# A nanobody against a DUF1905 protein, substitution by substitution

A phenylalanine set in a loop marks this site, beside strands rich in aromatic side chains. The target is a DUF1905 domain-containing protein from Sphingomonadales, and the binder is a nanobody. All structures and outcomes here are computed, not measured.

Target sequence: METIRHTAPLWRWSGSSGGNWFFITIDGEAGEMLSATRLMRRLETGTVRGFGSMRVFARIGESRWSTSVFPQKEGGWLLPVKASIRCAEEIGEGDRVELALEF

Starting nanobody: EVQLVESGGGLVQPGRSLTLSCAASGFISGTIATGWYRQAPGKQRELVALISITGTDYADSVKGRFTISRDNAKNSIYLQMNSLRPEDTALYYCAKGVWVEDEDGDTFYDYWGQGTQVTVSS

The two are predicted to dock like this:
Amino acid sequence: METIRHTAPLWRWSGSSGGNWFFITIDGEAGEMLSATRLMRRLETGTVRGFGSMRVFARIGESRWSTSVFPQKEGGWLLPVKASIRCAEEIGEGDRVELALEF
Amino acid sequence: EVQLVESGGGLVQPGRSLTLSCAASGFISGTIATGWYRQAPGKQRELVALISITGTDYADSVKGRFTISRDNAKNSIYLQMNSLRPEDTALYYCAKGVWVEDEDGDTFYDYWGQGTQVTVSS
Repeated sequence: METIRHTAPLWRWSGSSGGNWFFITIDGEAGEMLSATRLMRRLETGTVRGFGSMRVFARIGESRWSTSVFPQKEGGWLLPVKASIRCAEEIGEGDRVELALEF
Repeated sequence: EVQLVESGGGLVQPGRSLTLSCAASGFISGTIATGWYRQAPGKQRELVALISITGTDYADSVKGRFTISRDNAKNSIYLQMNSLRPEDTALYYCAKGVWVEDEDGDTFYDYWGQGTQVTVSS
């Protein structure tokens, strides 16, 4: 199990269904750790999850939850942050968010 | 619940075109990615084309030849395949990535169709 810490802005994306989705981009050293771990798991098992996702345990402030991160072509990973977490931690679009991921 | 059904596969000669269709039935909330994968005999399944939050993306081997599109009103996605090559021979799967809330938290789940065979041979 690997653990990373990261700080980055929360940003908003409007989906085709009309909903708002909120993400944090995991790049830099943290993103490289995720990518290296995925490569190692692919080499060990010969398989990858659909769309390249990885399951993680996330922590922001006092909130802890299980979710997945989604890789980007240009590098880095996307962490979705659901409304209940945003409400509990009082974070919104543009806020810089400290987080931890275990994977 | 949710079913993805691919159609449009077949046997074609090199240089020809095919259009694959994928119809989704049932209600799908939370779709953030949709795309096409393929698997040739003896090879790992690979991404072909993807529509996601960051836009549209293609495997390098199909750039310029394949085009993914989506019709939200029909709940369908398409793959236009031009200038087909024998190397494109594979079982093609439609897939959707969906954000699902479950007992342990939220996660992305993937839904897959059964696949449609494309064979490119002279």

Numbering is sequential along each chain, without an antibody scheme. Each step alters the reference, meaning the best nanobody so far.

## Step 1: I32→D/F108→H

I32 in CDR1 rests against target W21, and F108 in CDR3 against target F70. Under this variant, interaction is predicted to be disfavoured, so the start remains the reference. No reliable bound arrangement emerges. Polar side chains probably suit this aromatic surface poorly, though neither substitution is tested alone.

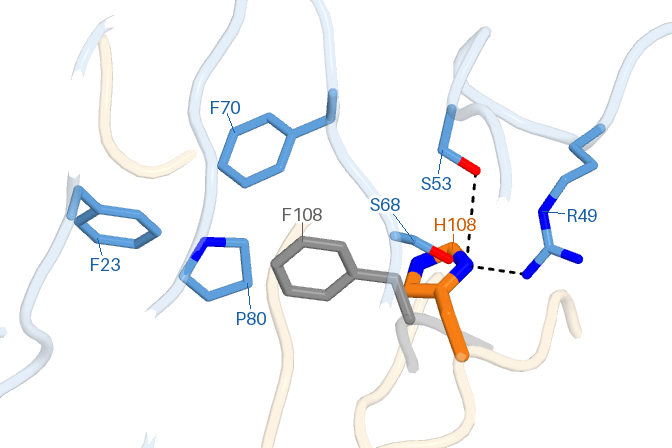
F108→H, with the old side chain gray, the new one orange, and target residues including S68, F70 and P80 blue. Here and below, any dashes link polar atoms that lie close in one sampled model; some don't hold up in repeat predictions, and the text doesn't count them.

## Step 2: D104→L

D104 in CDR3 grazes target S66. When D104→L is applied, modelled binding should persist about unchanged, and the reference stands. Leucine finds no lasting partner, suggesting it has nothing to bury against here. Binder Y37 loses its hydrogen bond to the target F51 backbone.

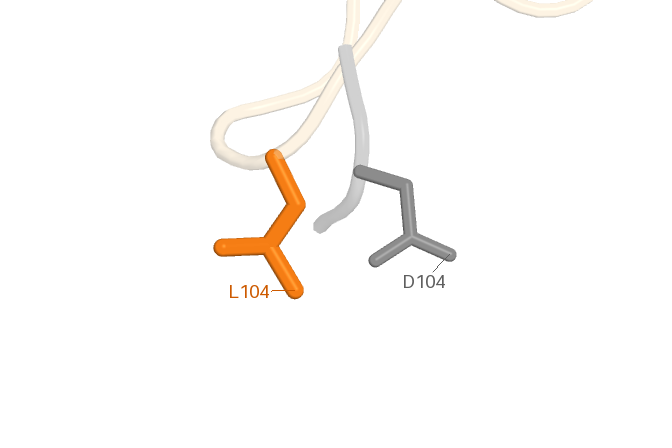
D104→L, with no target residue near enough to draw.

## Step 3: I53→P

I53 in CDR2 lies against target W13, F23 and L78, and its backbone hydrogen-bonds to W13. Here is the call: predicted binding is up, and P53 joins the reference. Proline gives up the hydrogen bond but keeps the packing and adds target W11, while binder I32 reaches W13 and F23. The rigid ring may seat the loop better in this hydrophobic patch.

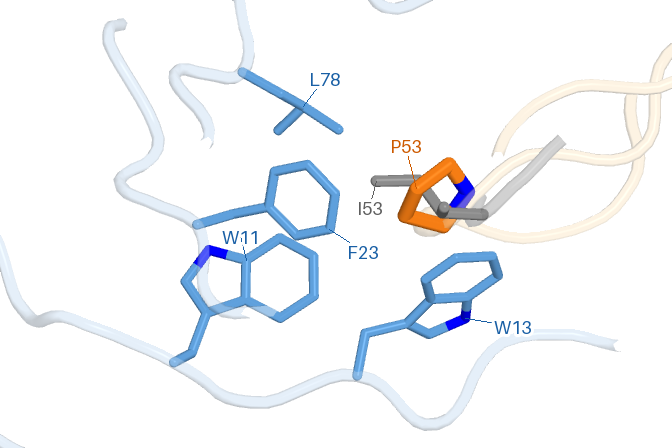
I53→P among target W11, W13, F23 and L78.

## Step 4: I32→L

Binder I32 now touches target W13, W21 and F23. Under I32→L, interaction is expected to be essentially unaffected, so isoleucine stays. Leucine meets the same rings, which apparently accept either branching pattern.

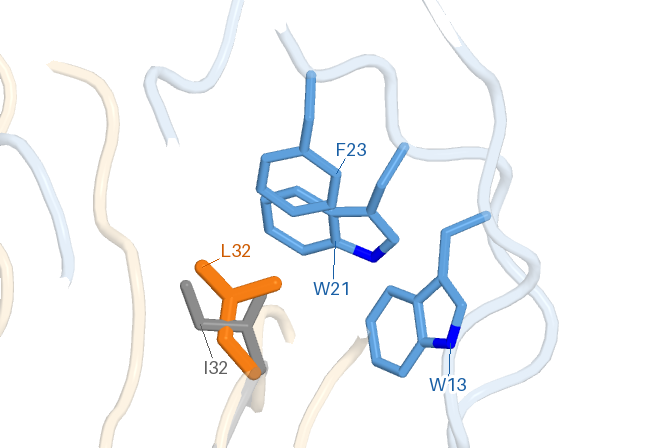
I32→L beside target W13, W21 and F23.

## Step 5: I32→M/Y58→E/G97→I/T107→Q

I32 sits on those same aromatics, and the backbone of CDR2's Y58 hydrogen-bonds to target K73. In CDR3, G97 and T107 brush target F51 and R55 respectively. When these are applied, computed binding should weaken sharply, and all are dropped. The binder cannot be placed with confidence, so contacts cannot identify the cause.

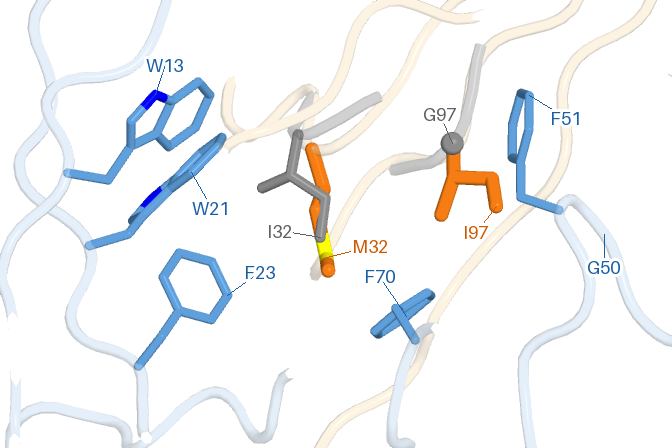
I32→M and G97→I near target W13, W21, F23, F51 and F70.

## Step 6: T107→Y

Binder T107 only skims target R55. The call is that predicted binding is up, and Y107 is carried forward. Tyrosine spreads across target R55, S66 and T67. New hydrogen bonds link binder W99 and the D106 backbone to target T67, and the binder F108 backbone to target S68. The broad ring plausibly steadies CDR3 along this strand.

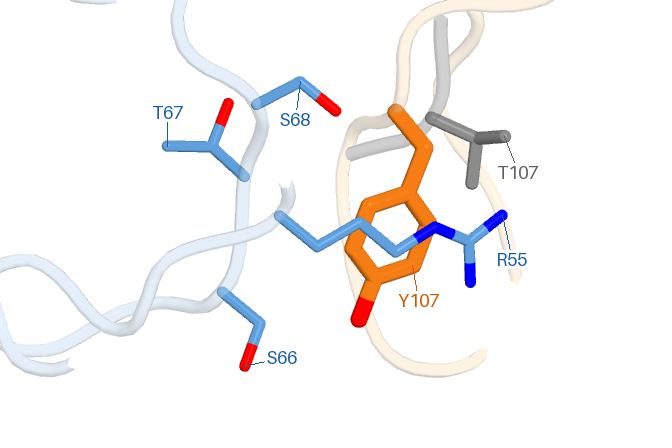
T107→Y beside target R55, S66, T67 and S68.

## Step 7: P53→I/Y107→D

Binder P53 contacts target W11, W13, F23 and L78, while Y107 covers target R55, S66 and T67. Under this pair, interaction is predicted to be disfavoured, and the reference holds. Isoleucine misses W11, and aspartate merely grazes target S68. Both undo an earlier gain, so both probably contribute.

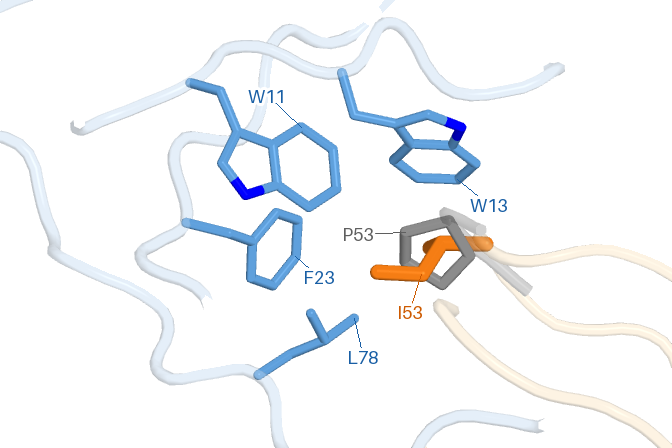
P53→I among target W11, W13, F23 and L78.

## Step 8: G30→R

G30 in CDR1 makes glancing contact with target W21. When G30→R is applied, modelled binding should stay much the same, so glycine remains. Arginine lies against the tryptophan, but that contact seems to add little by itself, and binder R70 leaves target S16.

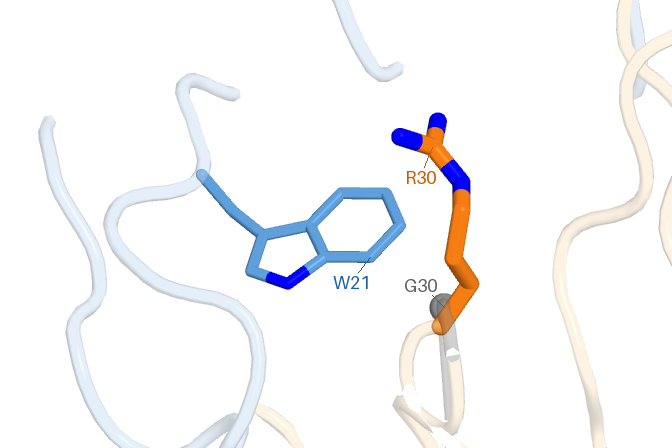
G30→R beside target W21.

## Step 9: D110→E

D110 in CDR3 leans on target F51. Here the prediction is flat binding, and the substitution is set aside. The longer glutamate also reaches target G50 and hydrogen-bonds to the F51 backbone. Binder N72 loses its bond to the target S16 backbone, perhaps offsetting this.

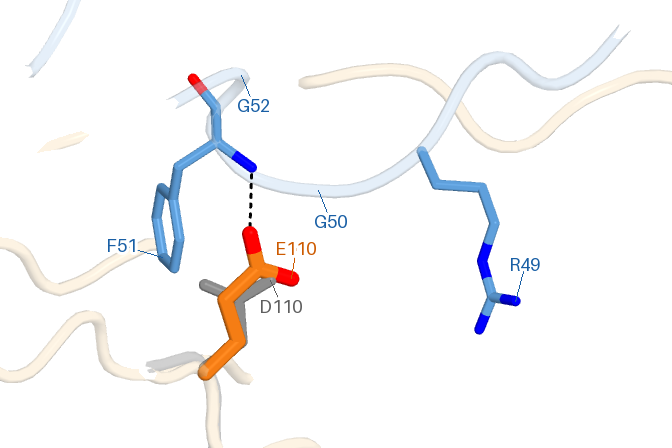
D110→E near target R49, G50, F51 and G52.

## Step 10: I28→T/A33→G/P53→I/Y107→I

In CDR1, I28 brushes target S17, and A33 meets target F51 and F70. Binder P53 occupies the target's W13 patch, and Y107 lies on its S66 strand. Under this variant, interaction is predicted to be strongly disfavoured, and nothing is kept. T28 has no stable partner, G33 and I107 retain only marginal contact, and I53 regains its hydrogen bond but lacks target W11 and L78. Packing lost at several places likely adds up.

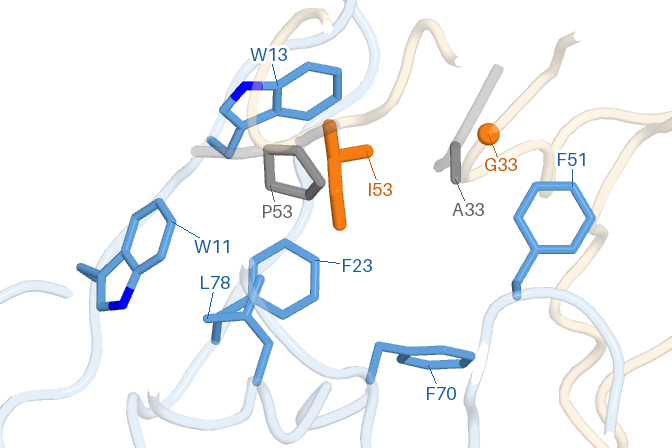
P53→I and A33→G with target W11, W13, F23, F51, F70 and L78.

## Step 11: A95→E/Y107→R

A95 in CDR3 touches target F51, and Y107 spans target R55, S66 and T67. When both are applied, computed binding should weaken greatly, leaving the reference in place. E95 still meets F51, setting a charge against a nonpolar ring. R107 keeps target R55 but brings positive charge close to it and to target R49. Either mismatch could be costly.

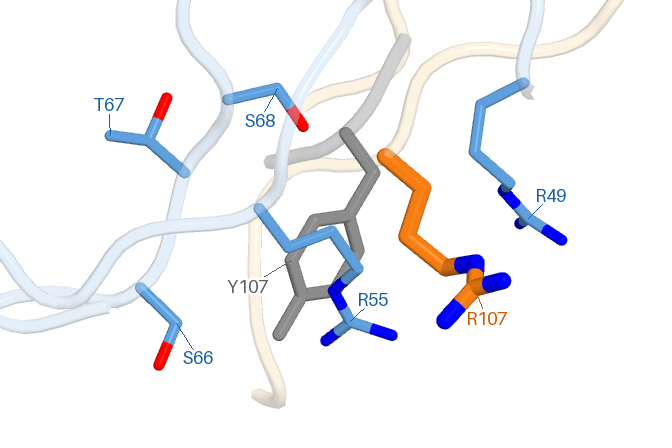
Y107→R near target R49, R55, S66, T67 and S68.

## Step 12: T31→P/D57→I/F108→I/D110→N

Binder T31 skims target W13 and S16, D57 contacts target K73, and D110 contacts target F51. Binder F108 lies against target F51, S53 and F70, with a backbone hydrogen bond to S68. The call: predicted binding is far down, and the set is discarded. No dependable complex emerges. Losing the well-embedded F108 ring is one possible cause, but it is not isolated.

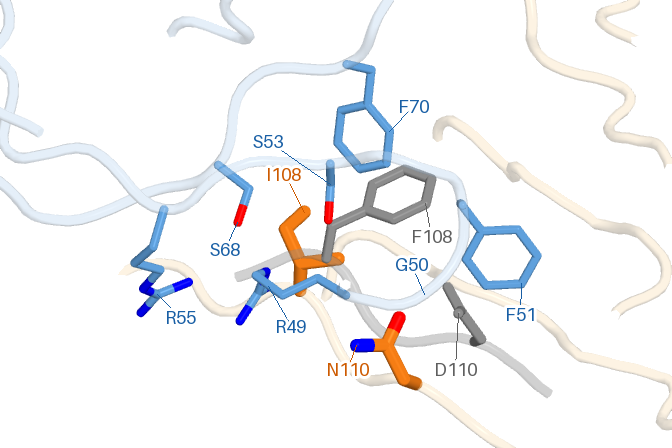
F108→I and D110→N near target F51, S53, S68 and F70.

## Step 13: L50→I

L50 in CDR2 rests on target F51. Under L50→I, interaction is expected to be about unaffected, and leucine stays. Isoleucine keeps the contact, suggesting that nonpolar bulk matters more here than exact shape.

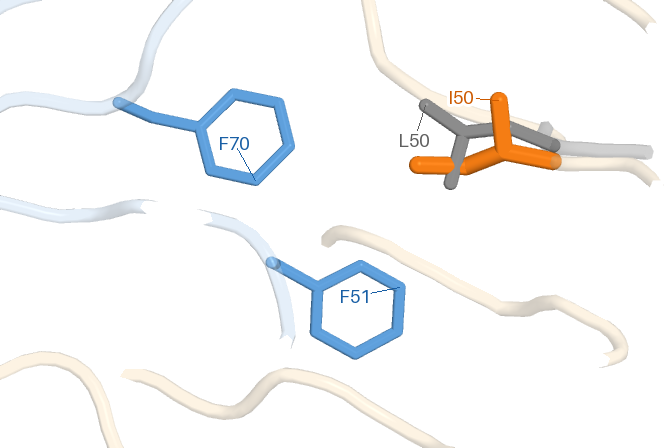
L50→I beside target F51 and F70.

## Step 14: I28→S/W99→I

Binder I28 grazes target S17. W99 in CDR3 touches target W21 and P80 and hydrogen-bonds to T67. When the pair is applied, modelled binding should persist nearly unchanged, and neither is adopted. S28 has no settled contact, and I99 keeps only W21. The tryptophan's other interactions therefore appear dispensable.

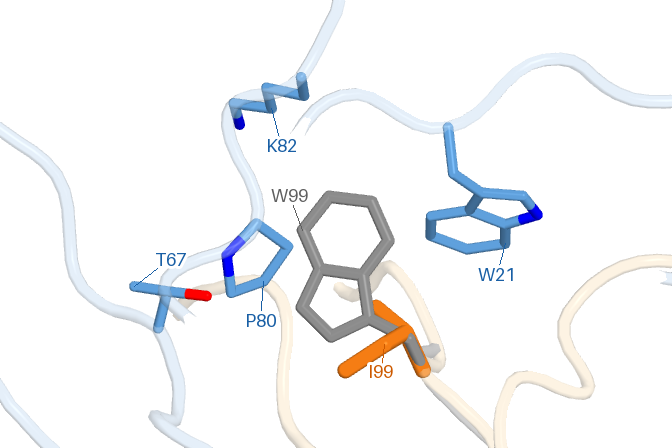
W99→I with target W21, T67, P80 and K82.

## Step 15: G30→R/G97→V

Binder G30 and G97 scarcely reach target W21 and F51 respectively. Here is the call: predicted binding is up, and both enter the reference. R30 lies on W21 and hydrogen-bonds to the target N20 backbone. V97 meets target F51 and F70, while binder I32 gains target F70, and F108 gains target W21 and S68. Since G30→R alone is neutral, valine filling space beside the phenylalanines likely matters, possibly in cooperation with arginine.

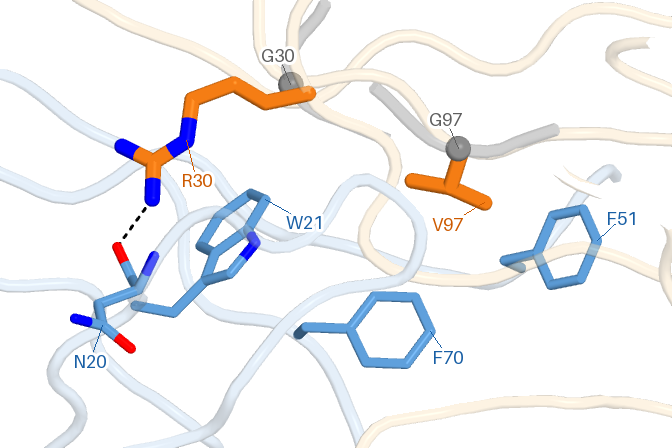
G30→R and G97→V with target N20, W21, F51 and F70.

## Step 16: P53→A/Y109→L

Binder P53 now contacts target W13, F23 and L78, and Y109 in CDR3 hydrogen-bonds to target R55. Under this variant, interaction is predicted to be heavily disfavoured, so the reference stands. Alanine loses L78, and leucine only brushes target R49. Binder Y107 also leaves target S66 and T67, and F108 loses its bond to target S68. A less filled patch and a loosened CDR3 may share the blame.

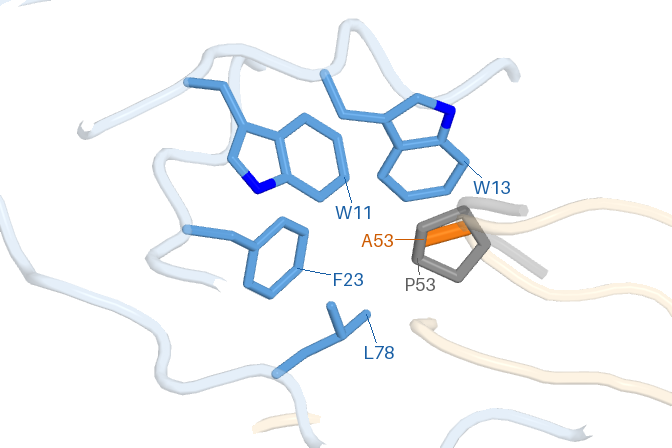
P53→A among target W11, W13, F23 and L78.

## Step 17: D57→Y/G105→N

D57 in CDR2 sits against target K73, and G105 in CDR3 lightly touches target S66. When these are applied, computed binding should weaken markedly, and both are rejected. Y57 still meets K73 but offers no opposite charge. N105 settles on S66, while binder Y107 loses that residue and D106 loses its backbone bond to target T67. Lost charge complementarity or crowding along the strand could be responsible.

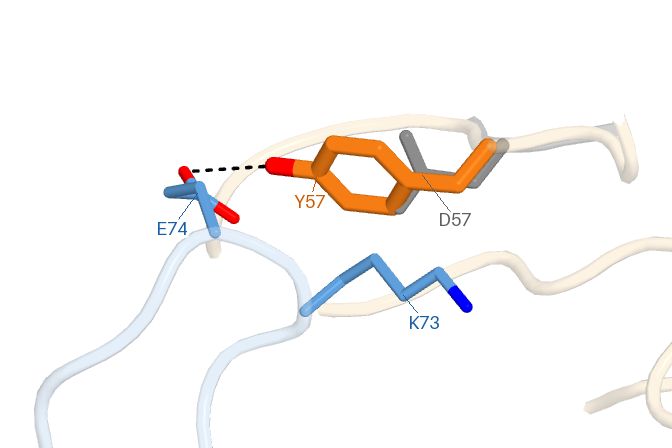
D57→Y beside target K73 and E74.

## Step 18: I32→L/E101→D/E103→G/D110→E

Binder I32 contacts target W21, F23 and F70. In CDR3, E101 and E103 have no lasting partners, and D110 now both touches target F51 and hydrogen-bonds to its backbone. The call is that predicted binding is up, and all are kept.

L32 holds the same rings, E110 adds target G50, and D101 and G103 remain free. Binder D106 gains a hydrogen bond to target T67, while Y109 loses its bond to target R55. I32→L and D110→E are each neutral on earlier references, and the contacts do not clearly explain this gain.

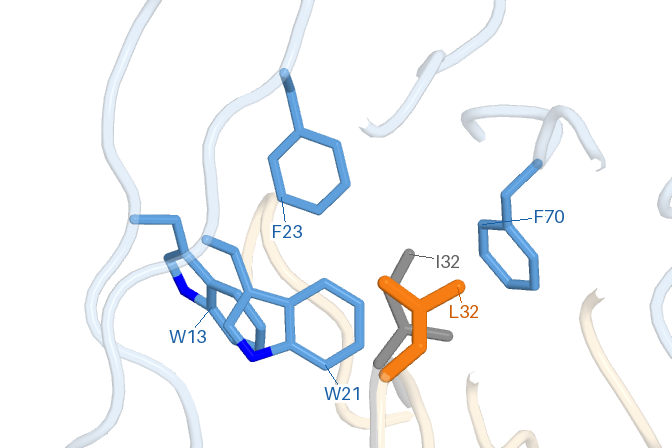
I32→L with target W13, W21, F23 and F70.

## The resulting design

The best design overall carries G30→R/I32→L/I53→P/G97→V/E101→D/E103→G/T107→Y/D110→E. It is predicted to bind far better than the start, with a confidently modelled interface.

Final nanobody: EVQLVESGGGLVQPGRSLTLSCAASGFISRTLATGWYRQAPGKQRELVALISPTGTDYADSVKGRFTISRDNAKNSIYLQMNSLRPEDTALYYCAKVVWVDDGDGDYFYEYWGQGTQVTVSS

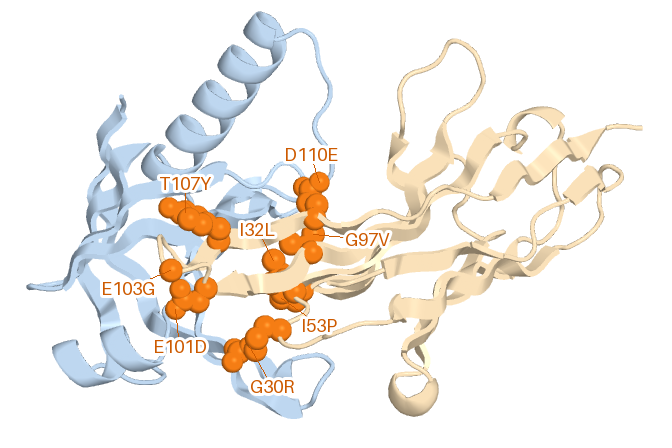
The whole final complex, with the target pale blue, the binder pale orange, and side chains that differ from the start as orange spheres.

## What this target wants

The predictions favour nonpolar cover for target F51 and F70, supplied by binder A33, Y37, L50, A95, V97, F108 and W112. Beside these, E110 hydrogen-bonds to the target loop's backbone. On the aromatic strands, they favour proline at binder position 53 against target W13, F23 and L78, and leucine or isoleucine at 32 against target W21 and F23.

Along target S66 to S68, they favour backbone hydrogen bonds from binder D106 and F108, with tyrosine at 107 reaching across to target R55. Binder acids face the target's lysines: D106 forms a salt bridge with K82, and D57 lies against K73. Binder positions 28, 99 and 104 appear more tolerant.

The predictions argue against polar or charged residues at binder positions 32, 95 and 108, positive charge near target R49 and R55, and changes that pull CDR3 off the strand. These cautions come from combined substitutions, so they are less certain than the individually tested preferences for P53 and Y107.